Sequence Edits at the Interface of a Minibinder with an mRNA Interferase

Target, an mRNA interferase: MDFPKRGEIWLVSLEPTLGREIGKTRPALVISNDLNNQYAGTITVLLITSKTEKIYPFETFISGEESGLPRDSKIKSNQIRTVDKRRLVKYLARISEEKLKQVERAILIHLGIEC

Starting binder, 67 residues: GLSWEEIVELFKSGSDEATRRLRDAINTAPDNEALTRRVTIKAFELGAEEEEEDDRRFDRYGIHPAA

The two are predicted to dock like this:
Amino acid sequence: MDFPKRGEIWLVSLEPTLGREIGKTRPALVISNDLNNQYAGTITVLLITSKTEKIYPFETFISGEESGLPRDSKIKSNQIRTVDKRRLVKYLARISEEKLKQVERAILIHLGIEC
Amino acid sequence: GLSWEEIVELFKSGSDEATRRLRDAINTAPDNEALTRRVTIKAFELGAEEEEEDDRRFDRYGIHPAA
């Protein structure tokens, strides 16, 4: 069954926002659970950027060597998007379970959850 | 297939049609691995400006990076 899986990084096409002239296509990490990813029409992702000079507690650094992406980057657990599954353009990479656990902690920080 | 300029225009559009055409162009390219790397680099370049704005907001409100 070919569906986007939790822990995969995809190139995702985002719609233009109000007041912006162009859409944006960004690398993003799939964080929704795989039952959702298989059967629902939407996927929840976290945006990824290559500006890594500052890493906040709700962000997770990943090197290009670890991710397989062409640059060092950070996963922004404060940039959560739920998108139509068809917005996922191309599979790029899959992060390790250990890295995913780091991202999960960053999500909790962003959401204000103390567990 | 599509020229690099055409791919960049699809990349910037964000419409449903542009998304479909971009996905098809990448997945059917003869060397889709190289094209995928190239578009990923472009995506990082186009997104960099928005990251600088977040940094300014965080600095303004005293939010500090992790050690």

The site spans several strands and loops of the target. The binder's first helix meets target Ile22, Gly23 and Thr25, while its second lies against Ser13, Arg87, Val89 and Lys90. The third sets binder Phe44 among target residues including Pro27, Ile48 and Pro70, then presents acidic side chains to a basic surface. The binder's tail follows target Lys54 to Tyr56.

All structures and effects of edits are inferred from computational predictions, with nothing measured. Each mutant is made from, and compared with, the best design so far, called the reference.

1. The edit p.Asp59Glu lengthens a third-helix residue that forms a salt bridge with target Lys54. Relative to the reference, it seems to leave predicted complex formation unaffected. Glutamate keeps the bridge, suggesting that either acid can reach the flexible lysine. The starting design remains the reference.

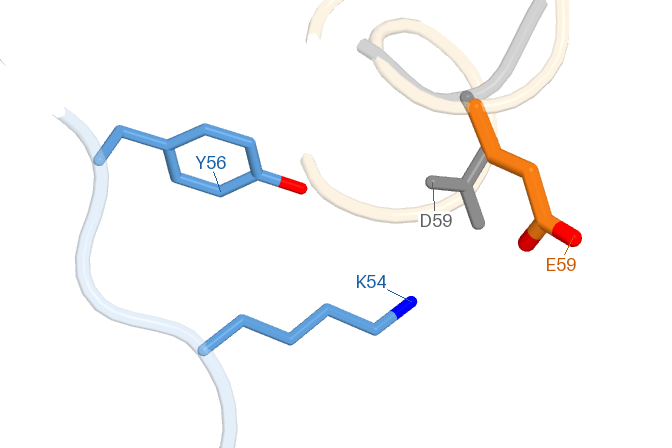
The edit p.Asp59Glu, with the old side chain in gray, the new one in orange, and target Lys54 and Tyr56 in blue. Here and below, any dashes link polar atoms that lie close in one sampled model; the text counts only contacts that most of the models share.

2. In the tail, p.His64Lys replaces a histidine that only grazes target Tyr56 and Pro57. It is expected to leave the strength of the complex unchanged. Lysine is just as peripheral, and its charge finds no partner on the target.

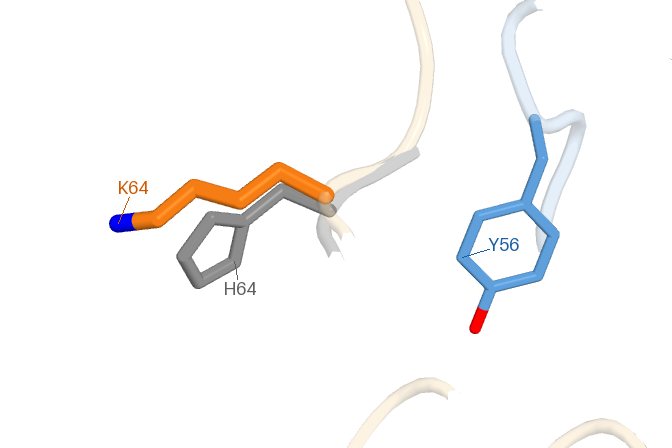
The edit p.His64Lys beside target Tyr56.

3. The edit p.His64Tyr puts a larger aromatic ring at the same lightly engaged position. The mutant is predicted to be an equally good binder. Tyrosine rests against target Tyr56, Pro57 and Phe58, and binder Asp55 also reaches Tyr56. Losses elsewhere, including the salt bridge from binder Glu51 to target Lys74, may offset these gains.

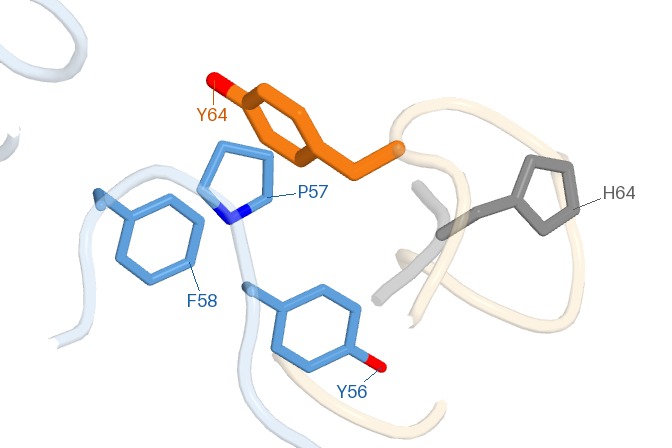
The edit p.His64Tyr with target Tyr56, Pro57 and Phe58.

4. In the third helix, p.Gly47Glu adds an acidic side chain where glycine scarcely meets target Arg26. The computed verdict on binding is neutral. Glutamate forms a salt bridge with Arg26 and touches target Thr49, but may add little because binder Glu50 already pairs with that arginine.

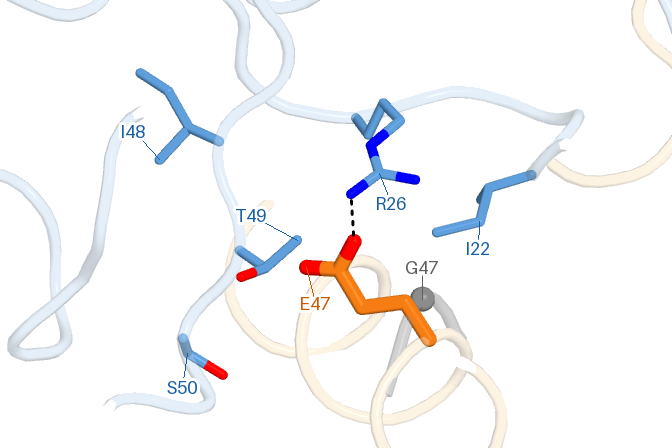
The edit p.Gly47Glu among target Ile22, Arg26, Ile48, Thr49 and Ser50.

5. The edit p.His64Glu makes the tail position at the edge of target Tyr56 and Pro57 acidic. Predicted binding is flat. Glutamate stays marginal, although binder Asp59 gains a hydrogen bond to Tyr56. Since basic, aromatic and acidic replacements fare alike, position 64 appears permissive.

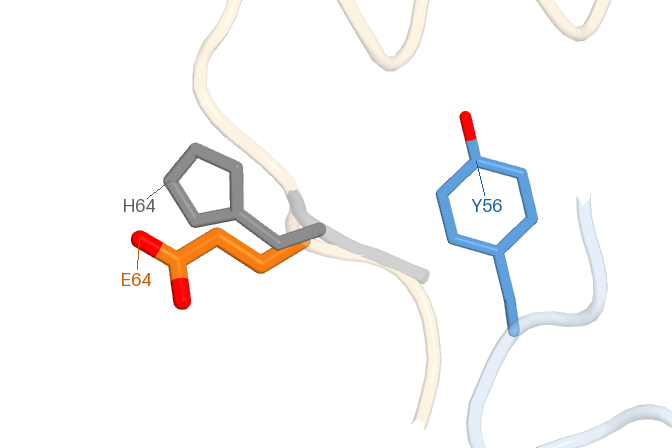
The edit p.His64Glu beside target Tyr56.

6. Consider p.Asn27Trp, which enlarges a second-helix residue in faint contact with target Val89 and Lys90. It tends to leave modelled binding alone. Tryptophan makes no lasting contact with the target, so its large surface probably goes unused.

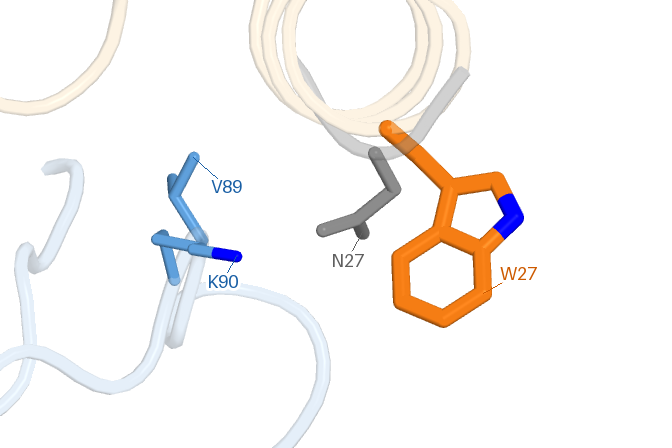
The edit p.Asn27Trp with target Val89 and Lys90.

7. This mutant combines p.Arg37His in the third helix with p.Pro65Arg in the tail. The original arginine lies against target Pro70, and the proline against target Lys54 and Tyr56. Relative to the reference, predicted complex formation seems unaffected. Binder His37 retains Pro70, whereas Arg65 has no stable partner. The proline's contacts may be dispensable, though neither edit is examined alone.

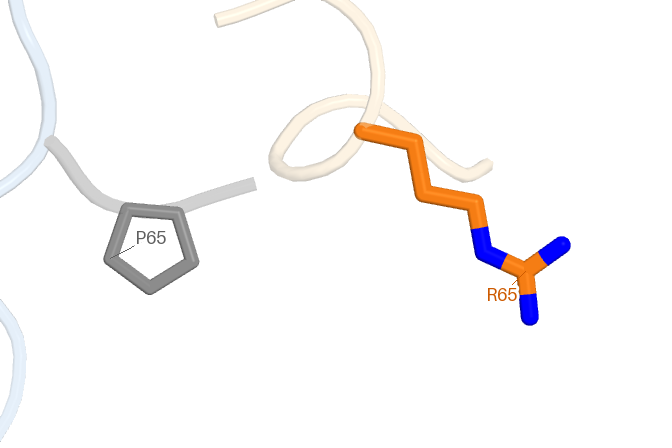
The edit p.Pro65Arg, with the old binder laid onto the new pose and no target residue near enough to draw.

8. In the first helix, p.Phe11Met replaces a ring that rests on target Thr25, a residue that binder Phe11 also engages through a backbone hydrogen bond. The edit is expected to strengthen the complex greatly, and the mutant becomes the reference. Methionine keeps those contacts and adds backbone-to-backbone hydrogen bonds with target Lys24 and Thr25. Binder Leu46 now meets target Gly23, while binder Lys12 releases target Ile22 and Gly23. A slimmer, flexible side chain plausibly lets the two backbones fit more closely.

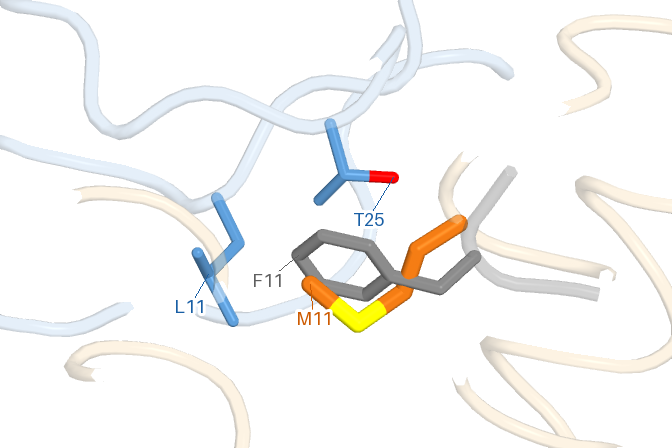
The edit p.Phe11Met with target Leu11 and Thr25.

9. The edit p.Ala66Ile enlarges a tail residue whose backbone hydrogen-bonds to that of target Ile55. The mutant is predicted to bind about equally well and is not retained. Isoleucine keeps the bond and adds nonpolar contact with target Ile55 and Pro57, while binder Ala67 also bonds to the Ile55 backbone. These contacts do not explain the absence of a gain.

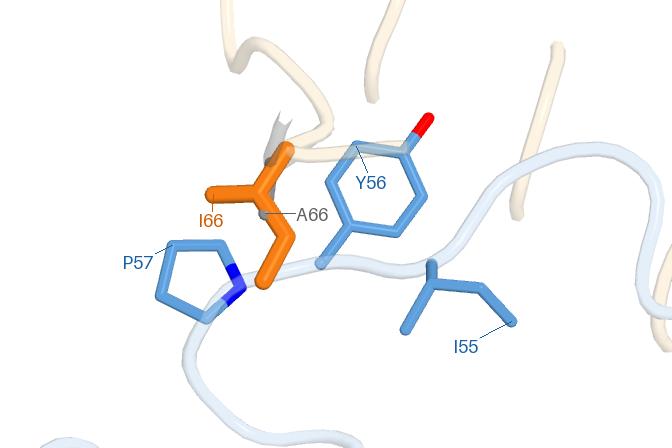
The edit p.Ala66Ile with target Ile55, Tyr56 and Pro57.

10. The edit p.Arg37Leu substitutes a branched, nonpolar side chain for the arginine against target Pro70. The computed verdict on binding is strongly unfavorable, and the reference stands. Leucine loses touch with the target and the binder shifts: its Trp4 meets target Pro70, Lys90 and Leu92, while its Met11 loses the hydrogen bonds to target Lys24 and Thr25. Because histidine is tolerated in mutant 7, keeping contact with Pro70 may matter more than positive charge.

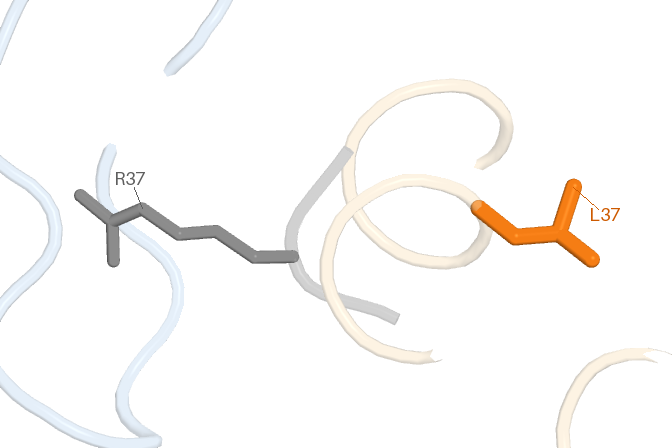
The edit p.Arg37Leu, with the old binder laid onto the new pose and no target residue near enough to draw.

11. In the third helix, p.Ala43Met lengthens a small side chain that sits against target Pro27. Predicted binding is sharply down, and the edit is dropped. Methionine touches target Leu11, Thr25, Arg26 and Pro27, but binder Met11 loses its backbone bond to target Lys24, and binder Leu46 leaves target Gly23. The added contacts probably reflect crowding in a space suited to alanine.

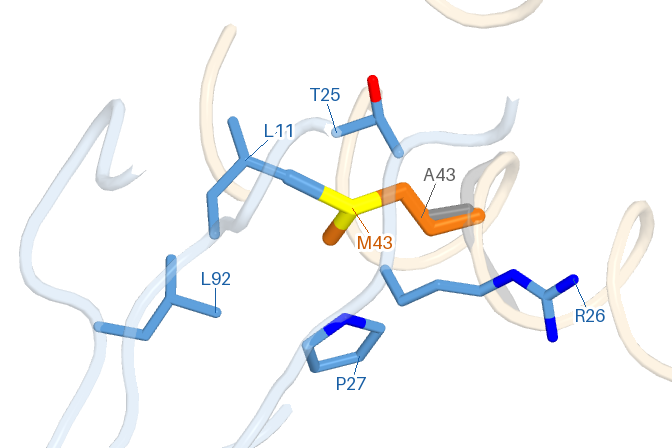
The edit p.Ala43Met among target Leu11, Thr25, Arg26, Pro27 and Leu92.

12. Consider p.Glu51Asp, which shortens a third-helix acid that touches target Thr49 and Lys51, bridges to Lys74 and Lys76, and lies near the like-charged Glu59. It improves modelled binding, and the mutant becomes the reference. Aspartate trades the lysine bridges for one with target Arg26, which binder Glu50 relinquishes, and hydrogen-bonds to Thr49. Binder Lys12 regains target Ile22 and Gly23, although binder Met11 loses its bond to target Lys24. The gain may come from better placement of the charge, away from Glu59.

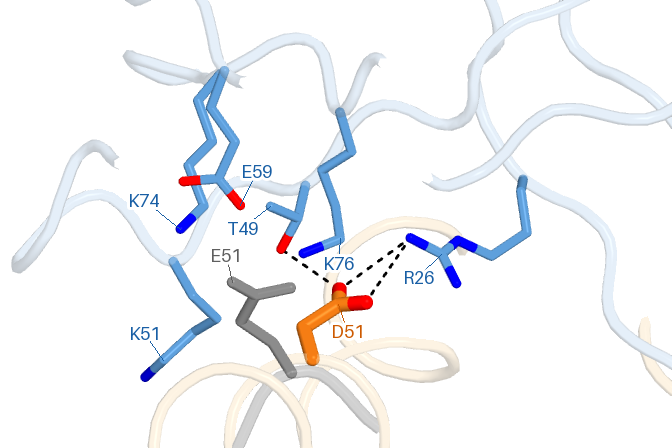
The edit p.Glu51Asp with target Arg26, Thr49, Lys51, Glu59, Lys74 and Lys76.

13. The edit p.Ile41Leu moves the branch point of a third-helix side chain lying against target Pro70 and Arg71. Relative to the reference, it seems to make no difference to predicted complex formation. Leucine keeps both neighbors, so either nonpolar shape apparently serves.

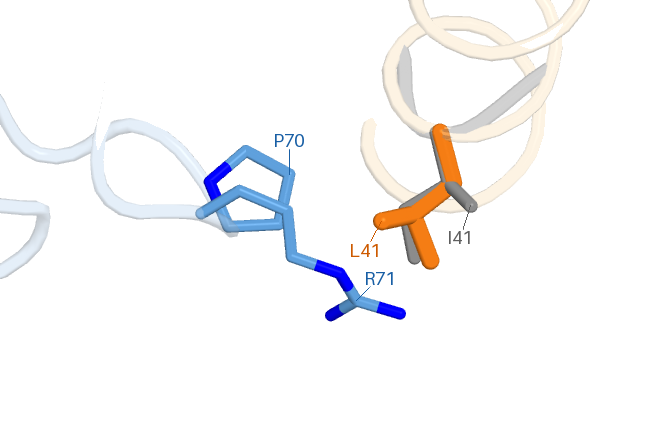
The edit p.Ile41Leu with target Pro70 and Arg71.

14. Here p.Ile41Leu is paired with p.Asp54Leu. The isoleucine adjoins target Pro70 and Arg71, while the aspartate, further along the helix, bridges to target Lys76 and hydrogen-bonds to Gln79. The pair is expected to leave the complex about as strong and is not retained. Binder Leu41 preserves its contacts, but Leu54 merely brushes target Lys76, Asn78 and Gln79. The lost polar interactions may contribute little once the cost of displacing water is paid.

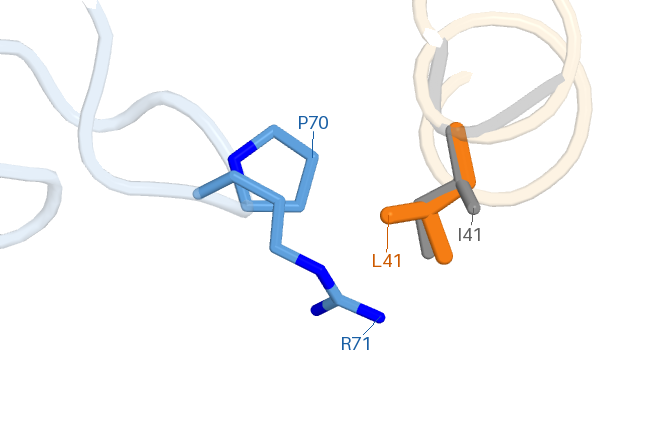
The p.Ile41Leu edit of the double mutant, with target Pro70 and Arg71.

15. The edit p.Asn27Asp places a negative charge where asparagine skims target Lys90. The mutant is predicted to be no better or worse a binder. Aspartate forms no salt bridge with the lysine, which, together with the tryptophan result, suggests that position 27 lies outside the working interface.

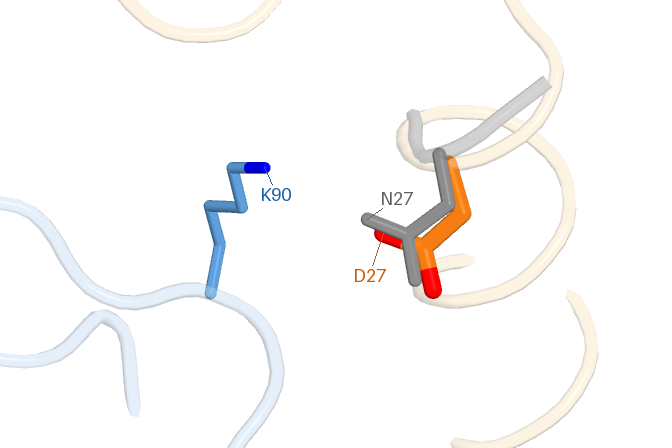
The edit p.Asn27Asp beside target Lys90.

16. In the tail, p.Ala66Ile is combined with p.Ala67Asn. Binder Ala66 bonds to the backbone of target Ile55, while Ala67 has no persistent contact. The computed verdict on binding is favorable, and both edits are kept. Isoleucine again lies against target Ile55 and Pro57. Asparagine hydrogen-bonds to the backbone of target Glu53 and Ile55 and rests against Lys54 and Ile55. Mutant 9 hints that asparagine makes the difference, but it uses an earlier reference, so the credit belongs to the pair.

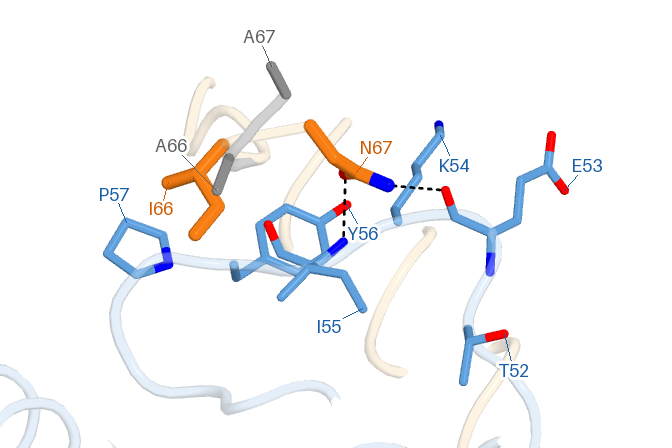
The edits p.Ala66Ile and p.Ala67Asn along target Thr52 to Pro57.

The best design overall is mutant 16, which carries p.Phe11Met, p.Glu51Asp, p.Ala66Ile and p.Ala67Asn. It is predicted to bind far better than the starting design, and its interface is modelled with confidence.

Final binder: GLSWEEIVELMKSGSDEATRRLRDAINTAPDNEALTRRVTIKAFELGAEEDEEDDRRFDRYGIHPIN

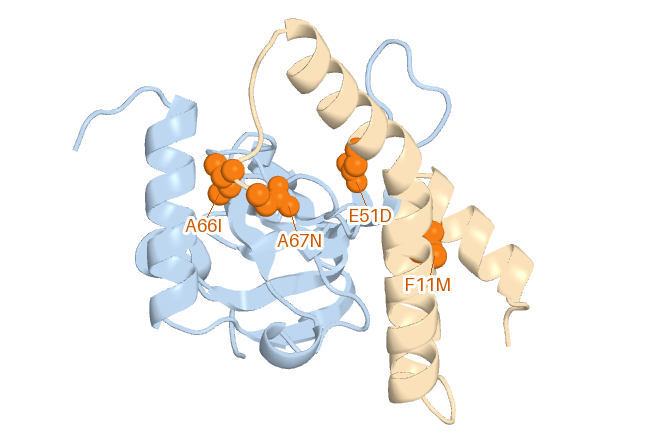
The final complex, with the target in pale blue, the binder in pale orange, and side chains that differ from the start as orange spheres.

Against this target, the predictions favor a flexible methionine at binder position 11 beside target Thr25, a short acid at 51 facing target Arg26 and Thr49, and a tail combining nonpolar Ile66 with hydrogen-bonding Asn67 around target Ile55. Binder Phe44 and Phe58 supply aromatic contacts near target Pro70 and Tyr56 respectively, and the second helix covers target Arg87 and Val89, though these contacts are not directly tested.

The predictions disfavor bulk such as methionine at binder position 43, and a residue at 37 that, like leucine, gives up target Pro70. Binder positions 27, 41, 47, 54, 59, 64 and 65 tolerate the replacements tried without evident benefit. Overall, close backbone fit and well-placed polar groups appear to count for more than added contact alone.